Researcher: How does a nanobody grip a surface where leucines and valines lie among charged side chains? The target is the Macro domain of a probable bifunctional ADP-ribose hydrolase/ADP-ribosyltransferase from Fusarium oxysporum f. sp. cubense.

Target: SRLIKHGDLGATRIHLWRGDITTLTGVTAITNAANSQGLGCFQPTHRCIDNIIHAEAGPRLREECFQRMQARGKELEPGEVLVTEGHALFASSVMHTVGPQLKRGASPTETERRQLAKCYESILEALELLPSDEDGSKSIALCCISTGLFAFPADEAAEIAVSTVTSWLQKHPSTTITDVIFNTFTQSDTEFYSKLLGPSH

Starting nanobody: QLQLVESGGGLVQAGGSMRLSCAASGFTSIYSAGWHRQAPGKQRELVAKIRGSSTKYDDSVKGRFTISRDNTKNTVYLQMNSLKVEDTAVYYCAALDDYGGSYILYWGQGTQVTVSS

Folding the sequences together gives this model.
Amino acid sequence: SRLIKHGDLGATRIHLWRGDITTLTGVTAITNAANSQGLGCFQPTHRCIDNIIHAEAGPRLREECFQRMQARGKELEPGEVLVTEGHALFASSVMHTVGPQLKRGASPTETERRQLAKCYESILEALELLPSDEDGSKSIALCCISTGLFAFPADEAAEIAVSTVTSWLQKHPSTTITDVIFNTFTQSDTEFYSKLLGPSH
Amino acid sequence: QLQLVESGGGLVQAGGSMRLSCAASGFTSIYSAGWHRQAPGKQRELVAKIRGSSTKYDDSVKGRFTISRDNTKNTVYLQMNSLKVEDTAVYYCAALDDYGGSYILYWGQGTQVTVSS
Repeated sequence: SRLIKHGDLGATRIHLWRGDITTLTGVTAITNAANSQGLGCFQPTHRCIDNIIHAEAGPRLREECFQRMQARGKELEPGEVLVTEGHALFASSVMHTVGPQLKRGASPTETERRQLAKCYESILEALELLPSDEDGSKSIALCCISTGLFAFPADEAAEIAVSTVTSWLQKHPSTTITDVIFNTFTQSDTEFYSKLLGPSH
Repeated sequence: QLQLVESGGGLVQAGGSMRLSCAASGFTSIYSAGWHRQAPGKQRELVAKIRGSSTKYDDSVKGRFTISRDNTKNTVYLQMNSLKVEDTAVYYCAALDDYGGSYILYWGQGTQVTVSS
């Protein structure tokens, strides 16, 4: 699929893009929905974004994550962000975050909703504190956090993702972030995001 | 234990000055940092940020607030002058801990600043 611009929020362009996040070119950073250990998913029969990112990035990404988490000595909390190099990925950096994990079929609690929002806020804040690319661009592709194996209902997760990002951008009019790409993989997630973002331009 | 601890908040009269500190305990080094504030009923907003010697300020505080850092103490400061009642907020420090080119974002717990008329 192709990148579809859905508008601007201040100086920041908003896009929706369906596809494998590892194939997206021209972005500063991509998002990984990681586990709390920050080491990647070692269940090779799962097609989760975490497995896809580590497979395409190569073993040096897994090594970097392991060394950083070992040095830290504790797991990532829900809503925290680890920033690593992209290694073999097109993006220069990977934003690893841990979203809330729900029992399948459960309704999210208020705490879990805030944790998911915090993932998006933390990614944007970390990106803001990083330097722009040499051409002045600074962009992020945001995956659908917590909706796969972590069982957050996809429609509610999309609402939180879009509302959190739009609210953050409205409160940071001097942001250096130039582009936010909402990345989806399934048709149903694409439809949820498309409805929330409105007509394309 | 890796954490950010803000200090220096309190009550101050309008027109006064206050200096906030953000101590980065356990960091290898601070790559970059920012001060944010959240007034009652408002969302958190970025006030100032620093990376190396490069600084940037929100227009509402430019000329009155100065962000700085002391790398030997792993500490970031916010000097606030000519304080106004509208500067009343909880002030939060955020920073990227640099470990060999990997970063983790940390937030402090916040320190209350109250500016009385």

Modeller: It must bury nonpolar surface while finding partners for the polar groups it covers. Every structure and binding effect here is computed, not measured. Numbering is sequential along each chain, not an antibody scheme. Substitutions are made in the best nanobody so far, the parent sequence.

Researcher: Take S32L, K56N and I104M. In CDR1, S32 hydrogen-bonds to the target's L129 backbone; in CDR2, K56 grazes target S174 and T176; in CDR3, I104 rests against target R68, R72 and L82. Would this design be preferred?

Modeller: No, the parent sequence is predicted to bind better. M104 also reaches target L76, but L32 loses the hydrogen bond and neighbouring Y31 leaves target L130 and P131. The CDR1 losses may outweigh the gain.

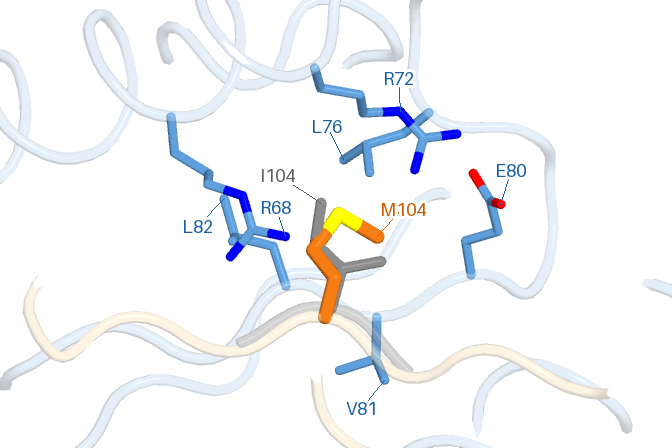
I104M beside target R68, R72, L76 and L82, with the old side chain gray, the new one orange and target residues blue. These views use one predicted model apiece and draw its polar contacts as dashes; the text follows the consensus of the predictions, so the two can differ.

Researcher: Are S32G, D98E and I104M going to make binding worse? D98, in CDR3, has no lasting target contact.

Modeller: No, predicted binding is about equal, so the parent sequence stays. G32 only brushes target L129, E98 finds no partner, and M104 lies against target L76, E80, V81 and L82. Binder D97 loses its salt bridge to target R68. Gains and losses may cancel.

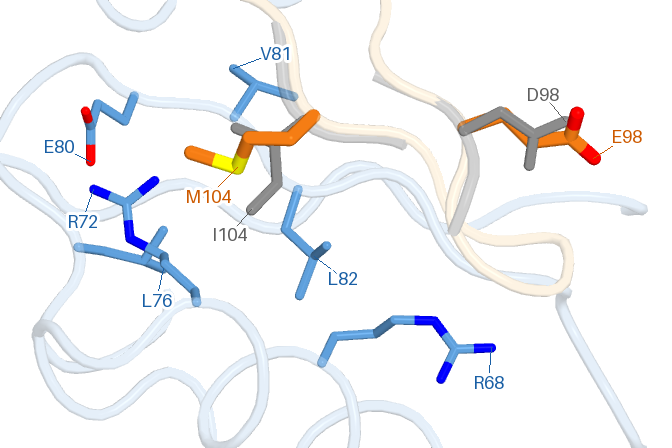
I104M and D98E, with target R68, R72, L76 and L82.

Researcher: Does the design with I104M alone hold the target more tightly?

Modeller: Seemingly yes, by prediction, and it is carried forward. M104 keeps isoleucine's contacts and adds target L76 and E80. Longer and unbranched, methionine probably fits further along this patch. That suggests its companions in the earlier designs were costly.

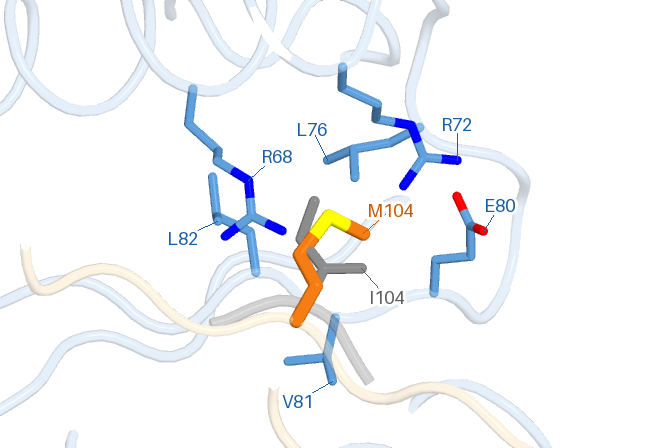
I104M among target R68, R72, L76, E80 and L82.

Researcher: Summarise the consequence of S32L, Y103W and M104Y. In CDR3, Y103 pairs its backbone with target V83 and leans against V83 and L130.

Modeller: Greatly reduced predicted binding. No reliable bound arrangement emerges, so contacts cannot explain it. Two enlarged neighbours might crowd the interface, but no single substitution can be blamed.

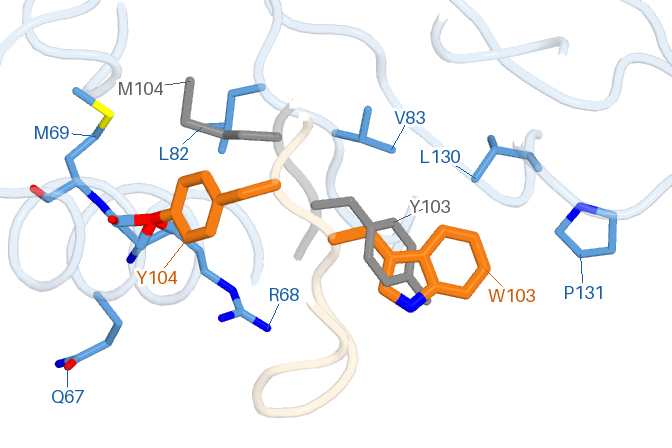
M104Y and Y103W, with target R68, L82, V83 and L130.

Researcher: R51, in CDR2, lies against target P131. Does the R51D design bind more tightly than the parent sequence?

Modeller: No, less tightly in the prediction. D51 hardly reaches the proline. A short carboxylate is probably ill suited to this nonpolar spot, where shedding water costs energy.

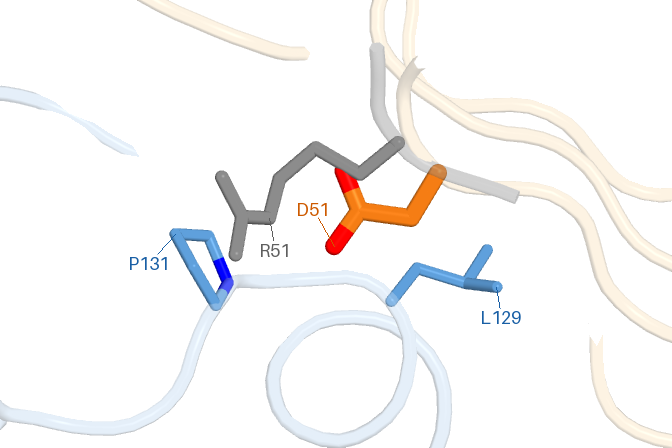
R51D near target L129 and P131.

Researcher: Do A33E, K56Q and Y103G improve binding? A33 in CDR1 grazes target L129, K56 now rests on target T176, and Y103 covers target V83 and L130.

Modeller: No, predicted binding is far worse. G103 keeps the backbone bond but loses the ring's packing, while E33 and Q56 make only glancing contact. Binder H36 and K49 also lose their respective links to target E125 and E128. The missing ring is a plausible cause, though not isolated.

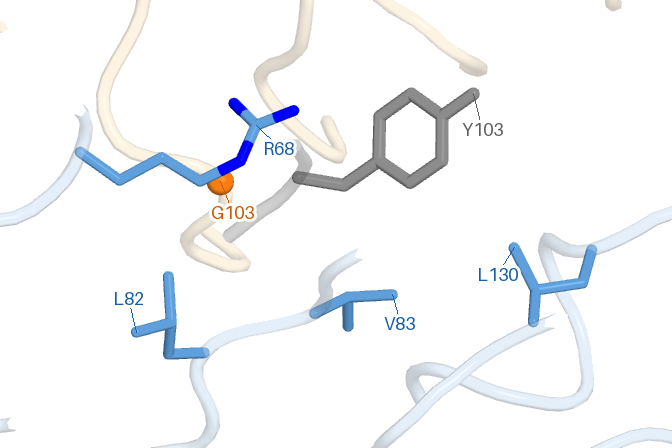
Y103G with target R68, L82, V83 and L130.

Researcher: Would K56V alone, replacing that lysine against target T176, be preferred?

Modeller: No, the parent sequence is expected to bind better. V56 has no stable contact, perhaps because it is both short and nonpolar beside a polar loop. Binder H36 and D97 also lose their respective bonds to target E125 and R68.

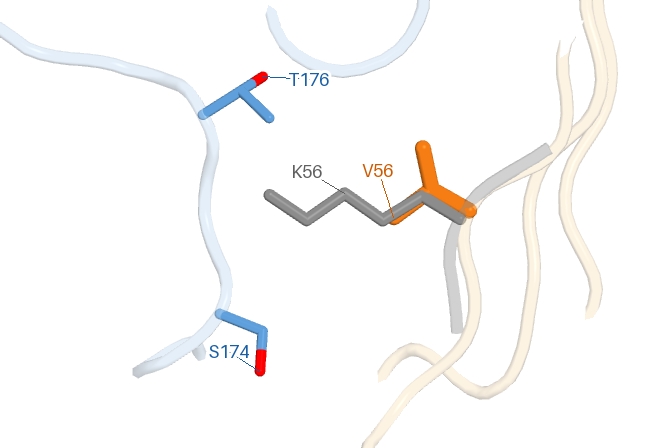
K56V near target S174 and T176.

Researcher: Are R51L, D58N and L105V going to weaken binding? R51 meets target P131, D58 in CDR2 hydrogen-bonds to target S174, and L105 in CDR3 skims target V81 and the helix around E125.

Modeller: Yes, predicted binding is far worse. The nanobody cannot be placed with confidence, leaving the cause unresolved.

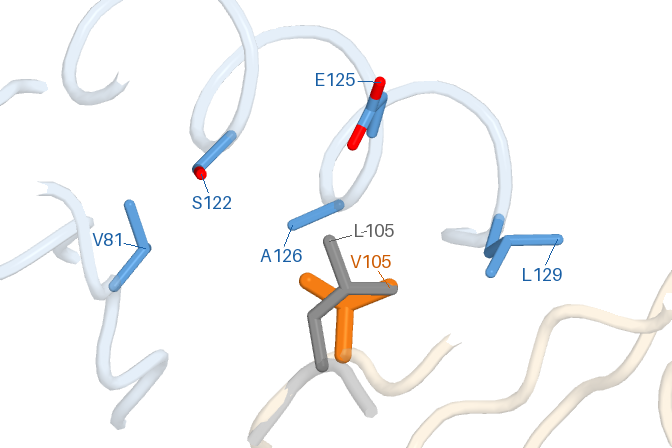
L105V with target V81, S122, E125, A126 and L129.

Researcher: Consider S32M, R51D and Y103I. S32 bonds to the target's L129 backbone, R51 meets target P131, and Y103 spans target V83 and L130. Does this design hold on more tightly?

Modeller: Seemingly not; its predicted grip loosens greatly. M32 lies across target L129, L130 and P131 without the hydrogen bond, and D51 scarcely meets P131. I103 keeps its hold on target V83 but loses L130. R51D is already unfavorable alone, and giving up the tyrosine's reach may add to the cost.

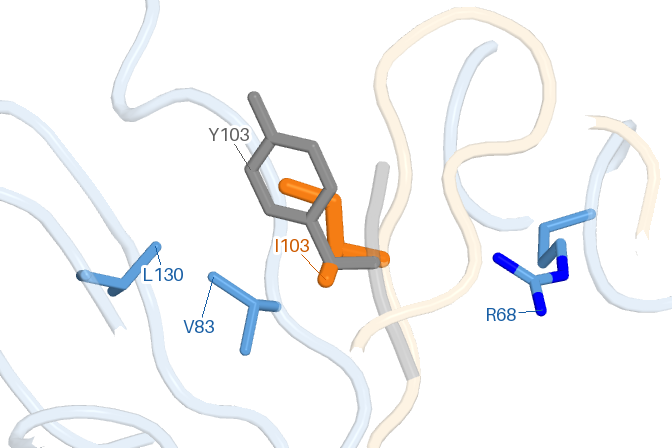
Y103I with target R68, V83 and L130.

Researcher: S32L, R51S and K56N replace residues touching target L129, P131 and T176, respectively. Summarise the consequence.

Modeller: Enhanced predicted binding, and this design becomes the parent sequence. S51 hydrogen-bonds to the target's L129 backbone, while L32 lightly touches target L129 to P131 and N56 grazes target T176. Only R51S separates this from the earlier S32L, K56N and I104M design, so it earns credit in this background. Binder Y31 leaves the target in both, so the difference may be that S51 takes over the backbone bonding that position 32 gives up.

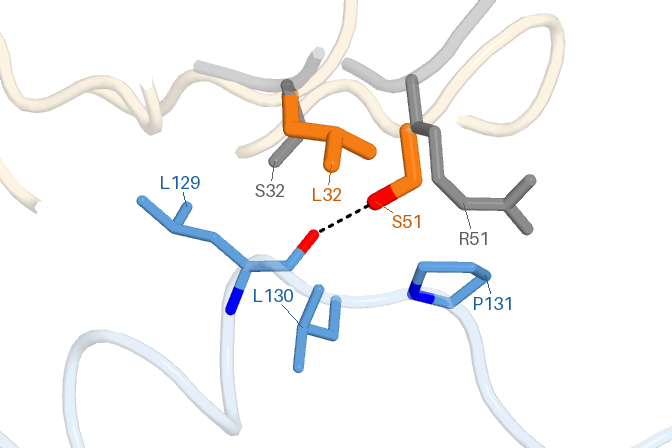
S32L and R51S beside target L129, L130 and P131.

Researcher: D98 still has no lasting partner on the target. Does the D98K design bind more tightly than the parent sequence?

Modeller: No, about as tightly in the prediction, so it is not kept. K98 only skims target R68. Reversing a charge near an arginine could matter, but this side chain probably sits mostly in water, which screens the interaction.

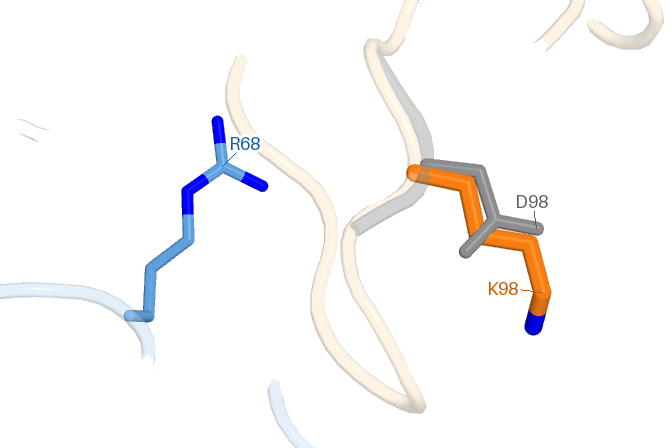
D98K near target R68.

Researcher: Do I30T, S53G and D98K make the nanobody bind better? Like D98, neither I30 in CDR1 nor S53 in CDR2 stays in touch with the target.

Modeller: No, predicted binding stays about the same, and the parent sequence stands. T30 and G53 find no partners, and K98 again brushes target R68. These positions seem too peripheral for the substitutions to matter much.

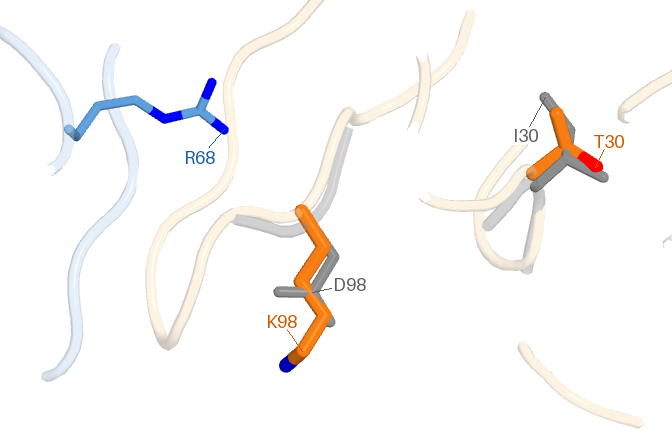
D98K and I30T, with target R68.

Researcher: Would a design with T28S, Y31D and D98K be preferred? T28 and Y31 are in CDR1, and none of the three old residues holds a target contact in the parent sequence.

Modeller: Yes, it is predicted to bind slightly better, and all three are carried forward. S28 and D31 make no lasting contact, and K98 only grazes target R68, so their contacts do not explain the gain. Since D98K alone is neutral, the CDR1 pair may contribute, but their effects cannot be separated.

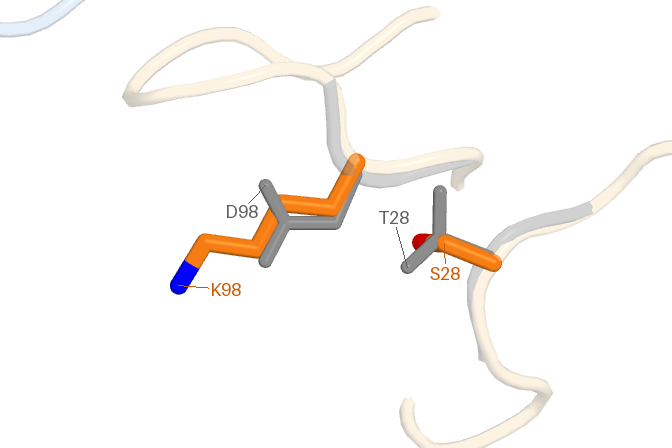
D98K and T28S, with no target residue close enough to be drawn.

Researcher: In CDR3, S102 bonds through its backbone to target E64 and sits against E64, R68 and T84. Is the S102V design going to bind worse?

Modeller: Yes, predicted binding is worse. V102 keeps those contacts and adds target L82, but elsewhere binder D97 loses its backbone bond to target R68, and binder Q43 its bond to target S167. A branched, nonpolar side chain may shift the loop within these polar surroundings.

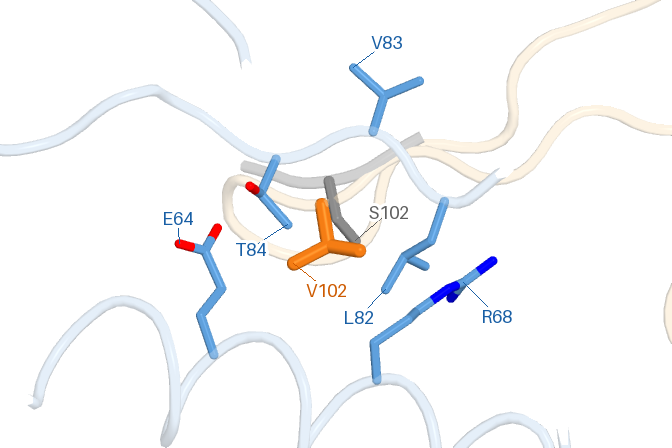
S102V among target E64, R68, L82 and T84.

Researcher: Y99E, G101R and M104D all fall in CDR3. Y99 rests on target Q67, R68 and A71; G101 skims target E64 and V83 to E85; M104 lies against target R68, R72, L76 and L82. Does this design hold on more tightly?

Modeller: Seemingly not; its modelled grip is far looser. Each new residue forms a salt bridge: E99 with target R68, R101 with target E85, and D104 with target R68 and R72. But the packing on target Q67, A71, L76 and L82 from these positions is gone. Exposed ion pairs probably repay too little for the water they displace and the nonpolar contact lost.

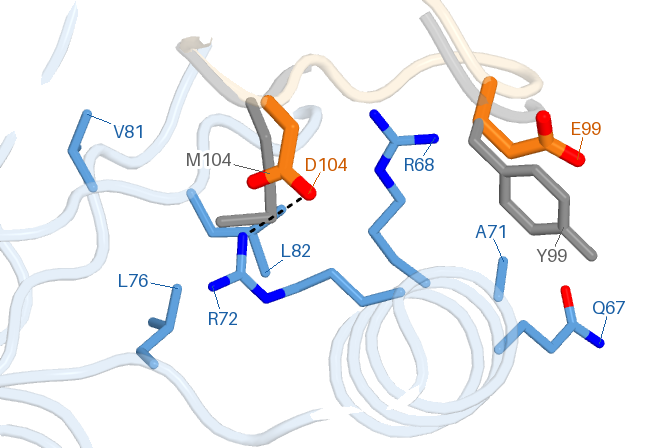
M104D and Y99E, with target Q67, R68, A71, R72, L76 and L82.

Researcher: Summarise the consequence of S51R, Y99F and S102D. S51 now only brushes target L129 to P131, Y99 lies along the target helix around R68, and S102 meets target E64, R68 and T84.

Modeller: Greatly reduced predicted binding, with no dependable bound structure to explain it. D102 might be repelled by target E64, and S51R restores the combination of R51, L32 and N56 that fared poorly before. Neither idea is isolated here, nor is the effect of removing the hydroxyl of Y99.

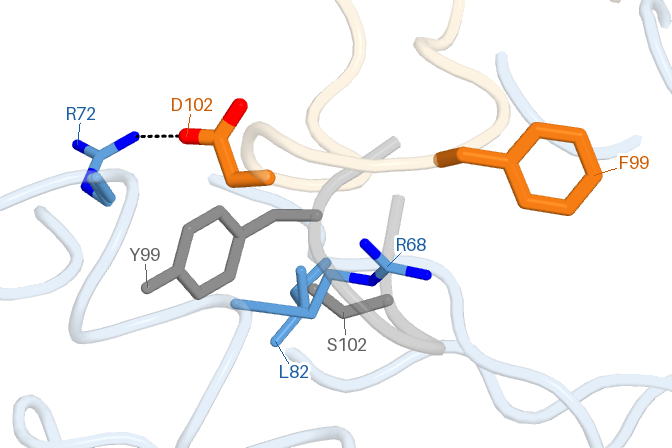
S102D and Y99F, with the old binder laid onto the new pose beside target R68, R72 and L82.

Researcher: K98 just grazes target R68. Does the K98Y design bind more tightly than the parent sequence?

Modeller: No, it is predicted to bind about as tightly, and is not kept. Y98 makes the same glancing contact. Acidic, basic and aromatic residues all seem tolerated here, as expected at the rim of an interface.

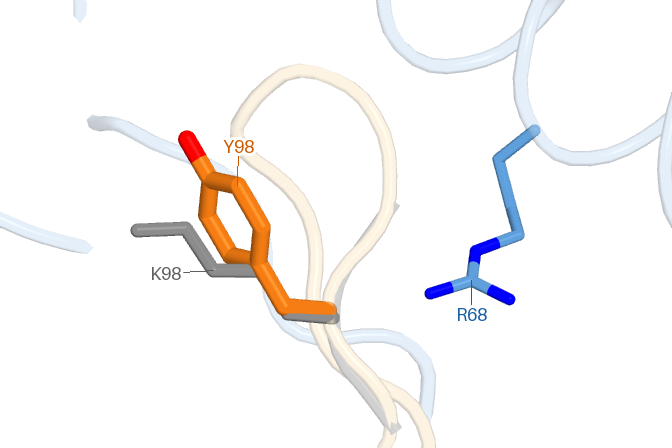
K98Y near target R68.

Researcher: Which design is best overall?

Modeller: The one carrying T28S, Y31D, S32L, R51S, K56N, D98K and I104M. It is predicted to bind far better than the starting nanobody, with a confidently modelled interface.

Final nanobody: QLQLVESGGGLVQAGGSMRLSCAASGFSSIDLAGWHRQAPGKQRELVAKISGSSTNYDDSVKGRFTISRDNTKNTVYLQMNSLKVEDTAVYYCAALDKYGGSYMLYWGQGTQVTVSS

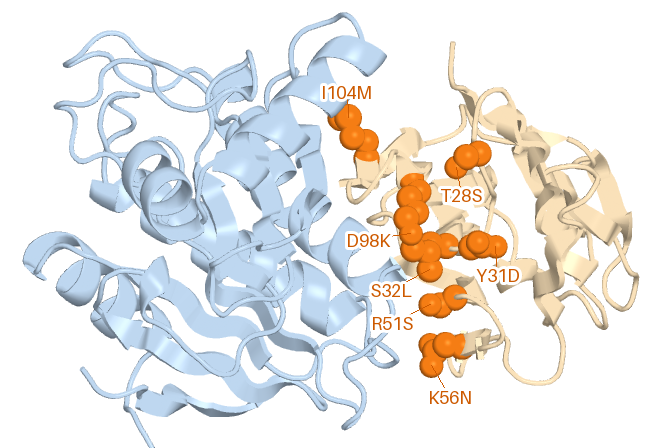
The whole final complex, with the target pale blue, the binder pale orange and side chains that differ from the start as orange spheres.

Researcher: What does this target want from a binder?

Modeller: The predictions favor a CDR3 that covers the target's nonpolar surface. A flexible methionine at 104 reaches target L76 and L82, a tyrosine at 103 spans target V83 and L130 while its backbone pairs with V83, and a leucine at 96 meets target A126, L129 and L130. Binder Y99, D97 and a small, polar S102 engage the helix bearing target R68.

Outside CDR3, they favor serine at 51 when leucine occupies 32 and asparagine 56. Binder H36, K49 and Q43 supply polar bonds to target E125, E128 and S167, respectively, though they, like L96 and D97, are never varied. Position 98 is permissive.

The predictions argue against aspartate at 51 and valine at 56 or 102. From combined substitutions only, they also argue against replacing Y103, enlarging M104, or trading the packing at 99 and 104 for salt bridges, however inviting the target's charges look.